Antibody variants against a bacterial stress-response A/B barrel domain-containing protein

Target sequence: MIKHLVLFQFKEPKLKALDEAAAQLKALLGVVPSLRSMEVGVDFVKSERSMDLSLIATFDDEAGLEAYIHHPAHQEVATFIKAHALLSKACDYQF

Starting antibody Fv, with VH and VL each numbered sequentially: VH: EVQLVESGGGLVQPGGSLRLSCAASGFTLDNNWMSWVRQAPGKGPEWVANIIVKGDIAHYVDSVKGRFTISRDNAKNSLYLQMNSLRAEDTAVYYCARQDEDTFAFEYWGQGTLVTVSS VL: DIQMTQSPSSLSASVGDRVTVTCRASEFVYNYVNWYQQKPGKAPKVLIYAANNLQSGVPSRFSGSGSGTDFTLTISSLQPEDFATYYCQQNFGLPWTFGQGTKLEIK

Here is the predicted structure of the unmutated complex.
């Protein structure tokens, strides 16, 4: 199985954008057929090394991850996040 | 044994309302994705709506958004479709179906209930 | 919406024949296509999921193939109980859409 982890840092003002991004990401479950699970969290520590938002998603294989990346519903969410994010970092691994 | 039994179909005038029911047995409805799929006479099936386990999230085909509401009552193990502002093009056999969360396929179907929207 | 176009719309065949039905998606759907059989007065029954996986309890004479936009259902040796209408359905993008059907008739 594949785990897809992404961390985001958002531009200010960000409270509404974080809530909306989290809602849009969670809504992908049951829409994208390759998406097995989706966990989304907003950071609460807010330290110098903290990011603002995380997702952890799972897929059966790399083909499933590719189908997710190219899915129109995911691309709409990615467009919203890109308009609000300063940066993102990802880690994709087998488990 | 999985069984799905639809009821509540009938003849209704355009602009009217109906509430369809689906009684489930052999499984618990709250742990499963459920859908309504309709089939107009002489046509292929059309997915109408579903409700999934997490957060009771529902999806609808665009032609019924704002008019139809899918819901479930876990205590009665029953699925519902509230249909308002009915149109002639809503005329179909309506099936209750259990949807597989991994394949999104409609694995189990009821026998359907006929809805006729006619003046 | 993703359009699913089936071909042929109807087909006559004899018991024992090899039969193929095709389905074309208007957009790339990877392997997210299911196949259903429907007999008159009955609800559809799923035969194949994810393009080529046989549903439990479905006879091995049924098989599916394809990916992307072009998909095929094959019946290797037609039996009397296989005369029905067959539908493909994509489950990649909402709304999940069915083809118009292929009616398989006895010759």
């Amino acid at each position: 199985m594949i785990k897809h982890l992404v961390l985001f840092q958002f531009k200010e003002p960000k409270l509404k954008a974080l809530d909306e991004a989290a809602a849009q990401l969670k809504a992908l479950l049951g829409v994208v057929p390759s998406l097995r699970s989706m966990e989304v969290g907003v950071d609460f520590v807010k330290s110098e090394r903290s990011m603002d938002l995380s997702l952890i998603a799972t897929f059966d294989d790399e083909a499933g991850l590719e189908a997710y990346i190219h899915h129109p519903a995911h691309q709409e969410v990615a467009t919203f996040i890109k308009a609000h994010a300063l940066l993102s970092k990802a880690c994709d691994y087998q488990f | 044994e999985v069984q799905l039994v639809e009821s509540g179909g009938g003849l209704v005038q355009p602009g009217g309302s109906l509430r369809l029911s689906c009684a489930a047995s052999g499984f618990t409805l709250d742990n499963n994705w459920m859908s309504w799929v309709r089939q107009a006479p002489g046509k292929g099936p059309e997915w109408v709506a579903n409700i999934i386990v997490k957060g009771d999230i529902a999806h609808y085909v665009d032609s019924v958004k704002g008019r139809f509401t899918i819901s479930r009552d876990n205590a009665k193990n029953s699925l519902y479709l509230q249909m308002n502002s009915l149109r002639a093009e809503d005329t179909a056999v309506y099936y209750c179906a259990r949807q597989d969360e991994d394949t999104f396929a409609f694995e189990y179907w009821g026998q359907g209930t006929l809805v006729t929207v006619s003046s | 919406d993703i359009q699913m176009t089936q071909s042929p719309s109807s087909l006559s065949a004899s018991v024992g024949d090899r039969v193929t039905v095709t389905c074309r998606a208007s957009e790339f759907v990877y392997n997210y296509v299911n196949w259903y059989q429907q007999k008159p007065g009955k609800a559809p029954k799923v035969l194949i999921y994810a393009a080529n996986n046989l549903q439990s309890g479905v006879p091995s004479r049924f098989s599916g193939s394809g990916s992307g936009t072009d998909f095929t259902l094959t019946i290797s040796s037609l039996q009397p109980e296989d005369f029905a209408t067959y539908y493909c359905q994509q489950n990649f993008g909402l709304p999940w859409t069915f083809g118009q059907g292929t009616k398989l008739e006895i010759k």

All structures and binding effects described here come from computation, and none has been observed in an experiment.

1. What happens when VH D102G and VL Y32M are made together? In the starting design, VH D102 forms a salt bridge and a backbone hydrogen bond with target R36, while VL Y32 rests against target loop residues P33 and S34. Prediction: a large loss. The complex cannot be modelled reliably, so the contacts do not show which edit matters. The starting design remains the running best.

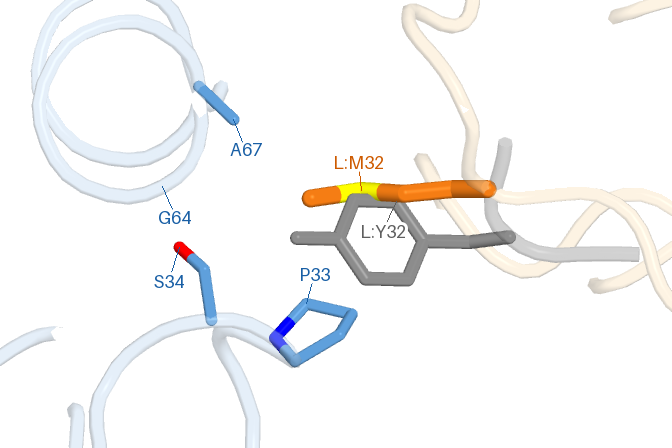
VL Y32M near target P33, S34, G64 and A67, with the old side chain in gray, the new one in orange and target residues in blue. Dashes in these pictures mark polar contacts in a single prediction; only those that persist from model to model count as bonds in the text.

2. How does VH D102E fare alongside VL G93A? VH D102 pairs with target R36, and VL G93 grazes target H71. Prediction: a gain, making this the running best. VH E102 keeps the backbone hydrogen bond and lies against R36 without a salt bridge, while VL A93 brushes target H71 and P72. The salt bridge appears dispensable, though neither edit can be credited alone.

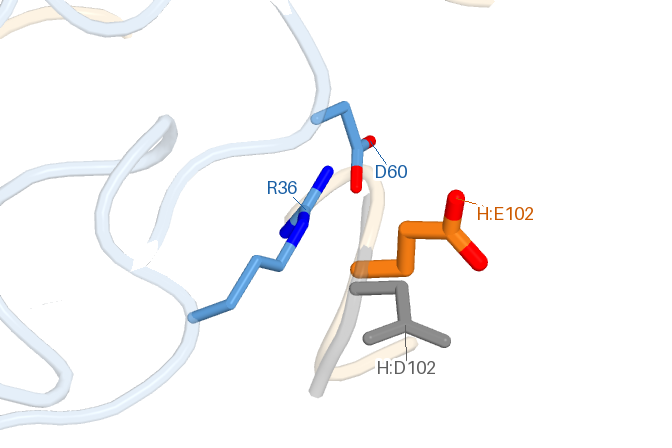
VH D102E with target R36 and D60.

3. What follows from VH F104L with VL Y32F? VH F104, in CDR-H3, covers the target loop from G30 to P33, and VL Y32 also touches P33. Prediction: the variant is far less likely to bind, and both edits are dropped. No dependable binding arrangement emerges. Losing the phenylalanine ring, the tyrosine hydroxyl or both could be responsible.

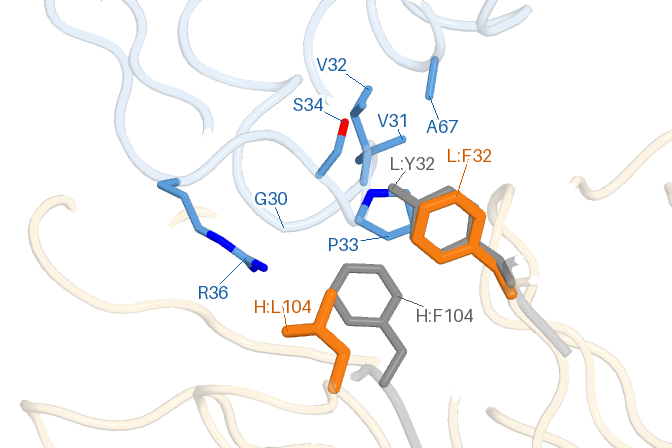
VH F104L and VL Y32F with target G30 to S34, R36 and A67.

4. What does VL Y32R do alone? The tyrosine, in CDR-L1, lies against target P33. Prediction: the edit greatly impairs binding and is discarded. The model cannot place the antibody with confidence. Aromatic rings stack well on proline, and a flexible, charged arginine is probably a poor substitute.

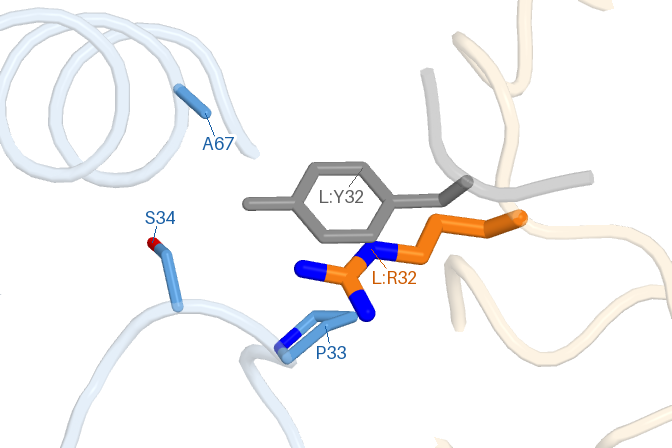
VL Y32R with target P33, S34 and A67.

5. What is the effect of VH E107D with VL F92W? VH E107 has no lasting target contact. VL F92, in CDR-L3, sits against target H71 and P72 and makes a backbone hydrogen bond to H71. Prediction: the pair is favorable and joins the running best. VL W92 retains those contacts and also reaches target P33, A67 and H70, while VH D107 stays out of contact. The larger ring plausibly helps by spanning the loop and the neighboring helical surface.

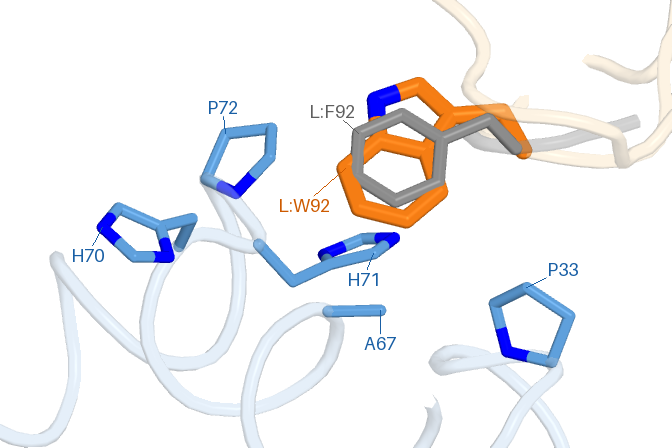
VL F92W with target P33, A67, H70, H71 and P72.

6. How does binding respond to VH G55T? This CDR-H2 glycine makes no consistent contact with the target. Prediction: binding improves, and the edit is carried forward. VH T55 only skims target K26, but VH I52 now settles against target G30 and VH I57 against target A27. Threonine is less flexible than glycine and may hold CDR-H2 in a shape that suits its neighbors.

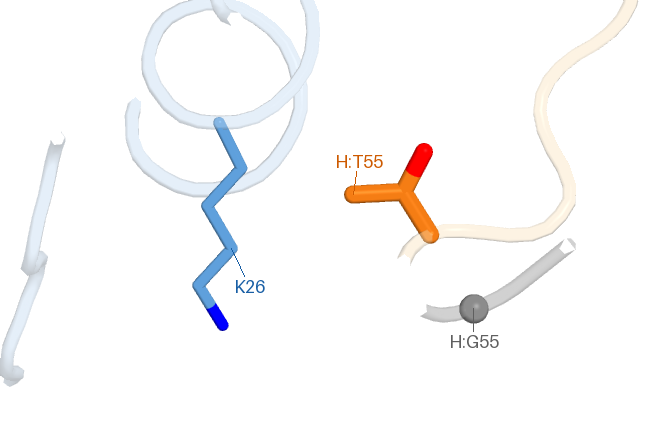
VH G55T with target K26.

7. What comes of VH E101Q with VH A105S? Both lie in CDR-H3, where E101 makes a backbone hydrogen bond to target R36 and A105 has no regular target contact. Prediction: a gain, and both edits are kept. VH Q101 touches R36 only lightly, VH S105 stays off the target, and VH I52 eases away from target G30. These contacts do not explain the improvement.

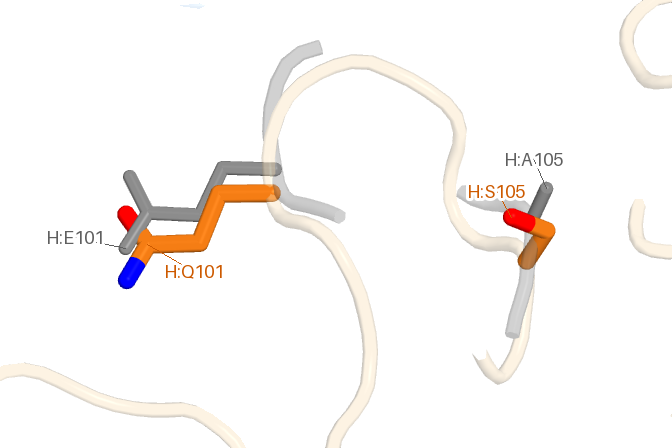
VH E101Q and A105S, with no target residue near enough to draw.

8. What if VL W92F restores the original residue? The tryptophan contacts target P33, A67, H71 and P72, with a backbone hydrogen bond to H71. Prediction: the reversal is harmful, so W92 stays. Phenylalanine holds on to H71 and P72 but no longer covers P33 or A67. This single edit supports the idea that tryptophan's reach contributed to the gain in variant 5.

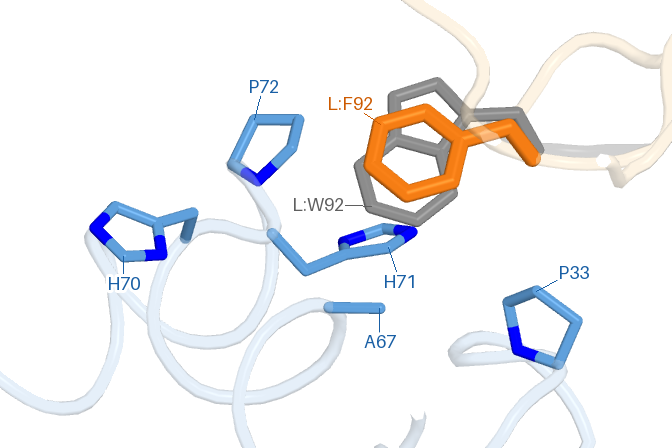
VL W92F with target P33, A67, H70, H71 and P72.

9. What does VH I52T do? The isoleucine, in CDR-H2, makes only glancing contact with target L29 and G30. Prediction: a large loss, leaving the running best unchanged. Threonine still brushes L29 but misses G30. So small a contact change hardly explains the result, and the larger nonpolar side chain may instead support the surrounding antibody loops.

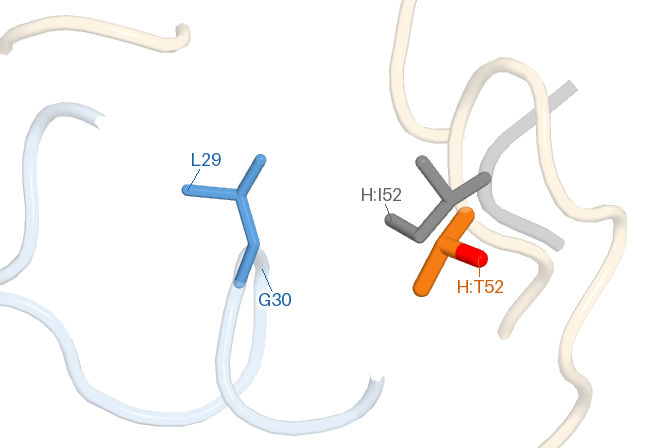
VH I52T with target L29 and G30.

10. How does VH F104L behave when paired with VL Y32V? VH F104 spans target G30 to P33, and VL Y32 meets P33. Prediction: the pair is strongly unfavorable and is not kept. Both new residues touch P33, and VH I57 picks up target K26, but VH L104 leaves target G30, V31 and V32 uncovered. Leucine seems unable to replace the broad ring, although the VL edit may share the blame.

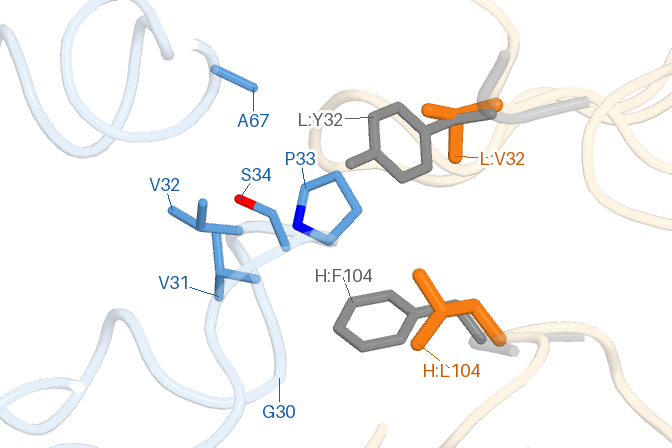
VH F104L and VL Y32V with target G30 to S34 and A67.

11. What results from restoring both VH E102D and VL W92F? VH E102 makes a backbone hydrogen bond to target R36, and VL W92 touches target P33, A67, H71 and P72. Prediction: the variant is less likely to bind and is set aside. VH D102 preserves the hydrogen bond, while VL F92 again gives up P33 and A67. The VL edit is unfavorable by itself, so it could account for the result.

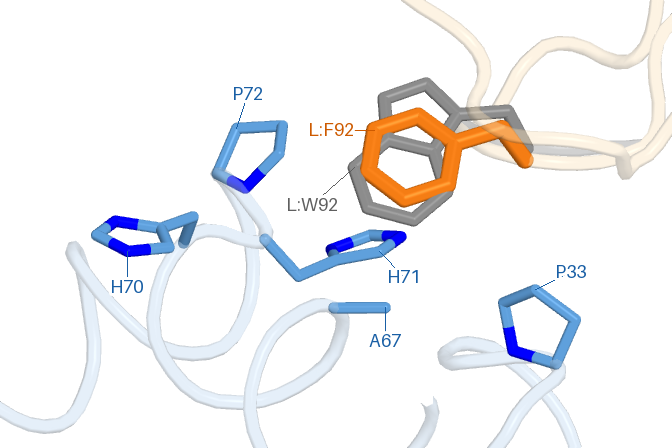
VL W92F beside target P33, A67, H70, H71 and P72.

12. What is the effect of VL L94G? This CDR-L3 leucine nestles against target V31. Prediction: binding is severely impaired, so L94 stays. Glycine makes no steady target contact. CDR-H2 also shifts: VH I52 meets target L29, VH I57 trades target A27 for K26, and VH H59 hydrogen bonds to the A27 backbone. These additions apparently cannot repay the lost hydrophobic contact, and glycine may also loosen CDR-L3.

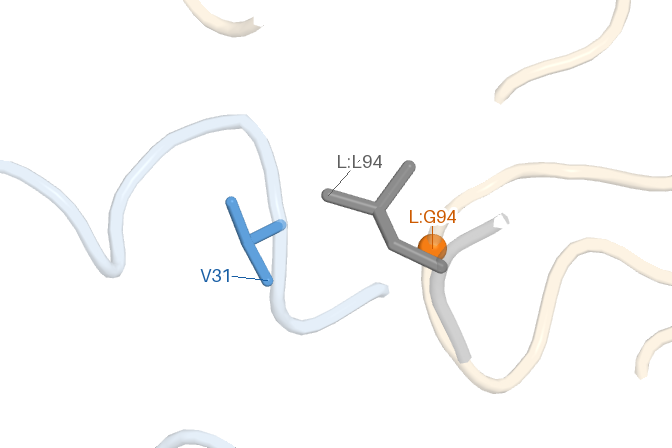
VL L94G with target V31.

13. What about VH E102P with VL W92F? VH E102 has its backbone hydrogen bond to target R36, and VL W92 extends from target P33 and A67 to H71 and P72. Prediction: a loss, and neither edit is retained. VL F92 once more reaches only H71 and P72, which may be explanation enough. Even proline keeps the bond to R36, suggesting that this contact needs no acidic side chain.

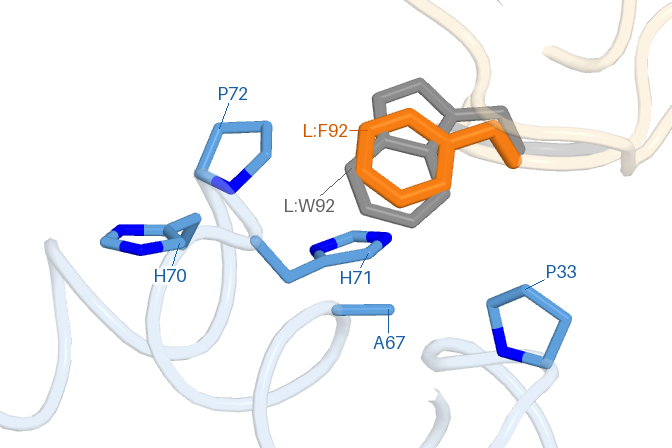
VL W92F among target P33, A67, H70, H71 and P72.

14. How do VH N32Q and VH Q99L fare together? Neither N32, in CDR-H1, nor Q99, in CDR-H3, is in steady contact with the target. Prediction: the pair is helpful and becomes part of the running best. VH Q32 remains off the target, VH L99 grazes target G30, and VH I57 adds target K26. A nonpolar residue may suit the space beside G30, but the two edits are not tested separately.

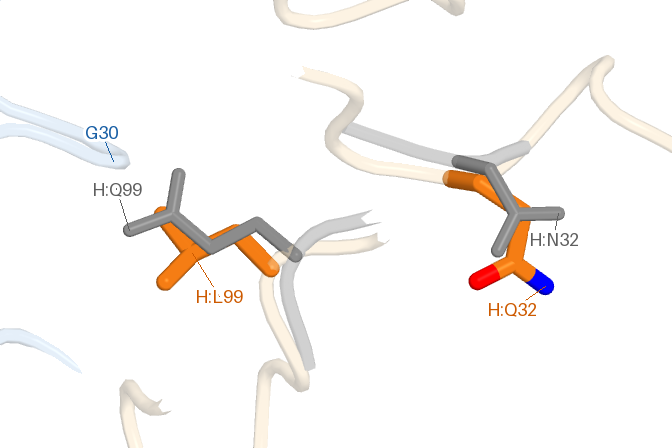
VH Q99L and N32Q with target G30.

15. What happens with VH Q101E and VL Y32L? In the running best, VH Q101 makes a backbone hydrogen bond to target R36, and VL Y32 rests on target P33 and A67. Prediction: a large loss, so both edits are rejected. No reliable complex is obtained. Earlier designs accommodate VH E101, whereas every variant replacing VL Y32 does badly in the model, making the VL edit the likelier cause.

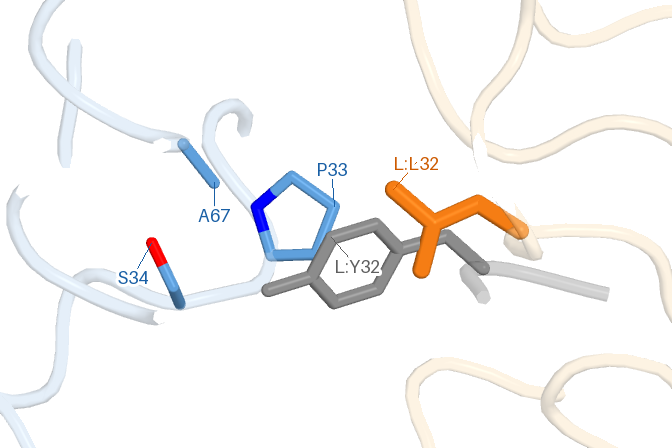
VL Y32L with target P33, S34 and A67.

16. What does VH L99Y do alone? The leucine lightly touches target G30. Prediction: the edit is unfavorable, and L99 stays. Tyrosine makes the same light contact, but VH F104 leaves target G30, V31 and V32 and meets target R36. The bulkier residue probably crowds F104 away from its place on the loop.

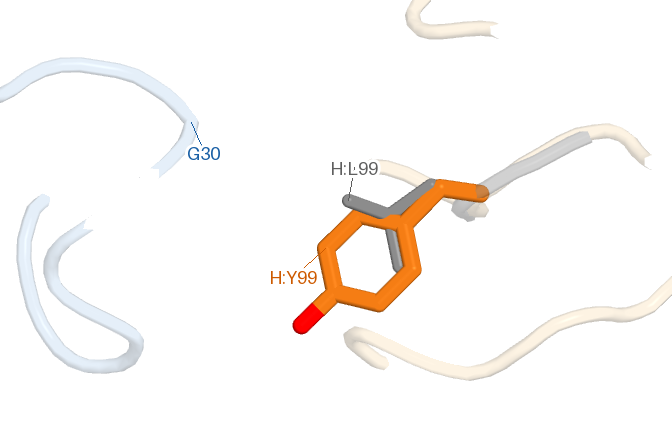
VH L99Y with target G30.

17. What if VH W33F accompanies VH L99Y? W33, in CDR-H1, lies against target L29 and G30, and L99 skims G30. Prediction: the pair is very harmful and is not adopted. Both new residues keep those contacts, yet VH F104 loses target G30 and V31, and VH I57 loses target K26. The loss exceeds that of L99Y alone, suggesting that tryptophan's size helps hold this region together.

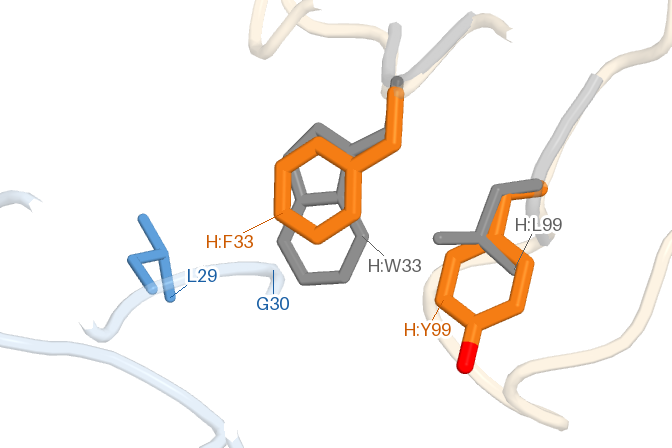
VH W33F and L99Y with target L29 and G30.

The overall best is variant 14, predicted to bind far better than the starting design and modelled with a confident interface. It carries VH N32Q, G55T, Q99L, E101Q, D102E, A105S and E107D, together with VL F92W and G93A.

Final sequence: VH: EVQLVESGGGLVQPGGSLRLSCAASGFTLDNQWMSWVRQAPGKGPEWVANIIVKTDIAHYVDSVKGRFTISRDNAKNSLYLQMNSLRAEDTAVYYCARLDQETFSFDYWGQGTLVTVSS VL: DIQMTQSPSSLSASVGDRVTVTCRASEFVYNYVNWYQQKPGKAPKVLIYAANNLQSGVPSRFSGSGSGTDFTLTISSLQPEDFATYYCQQNWALPWTFGQGTKLEIK

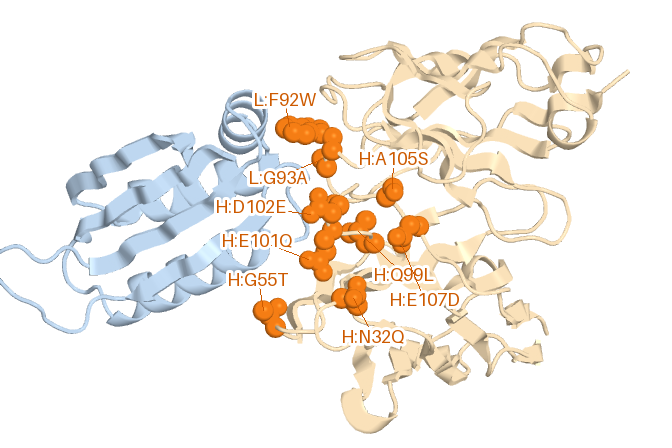
The final complex, with the target in pale blue, the binder in pale orange and side chains that differ from the start as orange spheres.

The predictions favor a binder that covers the target's L29 to P33 loop with aromatic and nonpolar side chains: tryptophan at VH 33, phenylalanine at VH 104, tyrosine at VL 32 and leucine at VL 94, with VH H59 also meeting target V31. The evidence for VH W33 and F104 comes from paired edits and is less direct. Tryptophan is preferred at VL 92, where it links target P33 to the A67 to P72 surface, and VL Y30 adds contact with A67.

At the edges, the model favors isoleucine at VH 52 and threonine at VH 55, with VH I57 lying on the target helix at K26 and A27. VH 101 and 102 hold target R36 through backbone hydrogen bonds, with no apparent need for a salt bridge. The predictions argue against replacing VL Y32, shrinking the main aromatic residues, VH I52 or VL L94, and putting a residue as bulky as tyrosine at VH 99, where leucine leaves VH F104 in place on the target loop.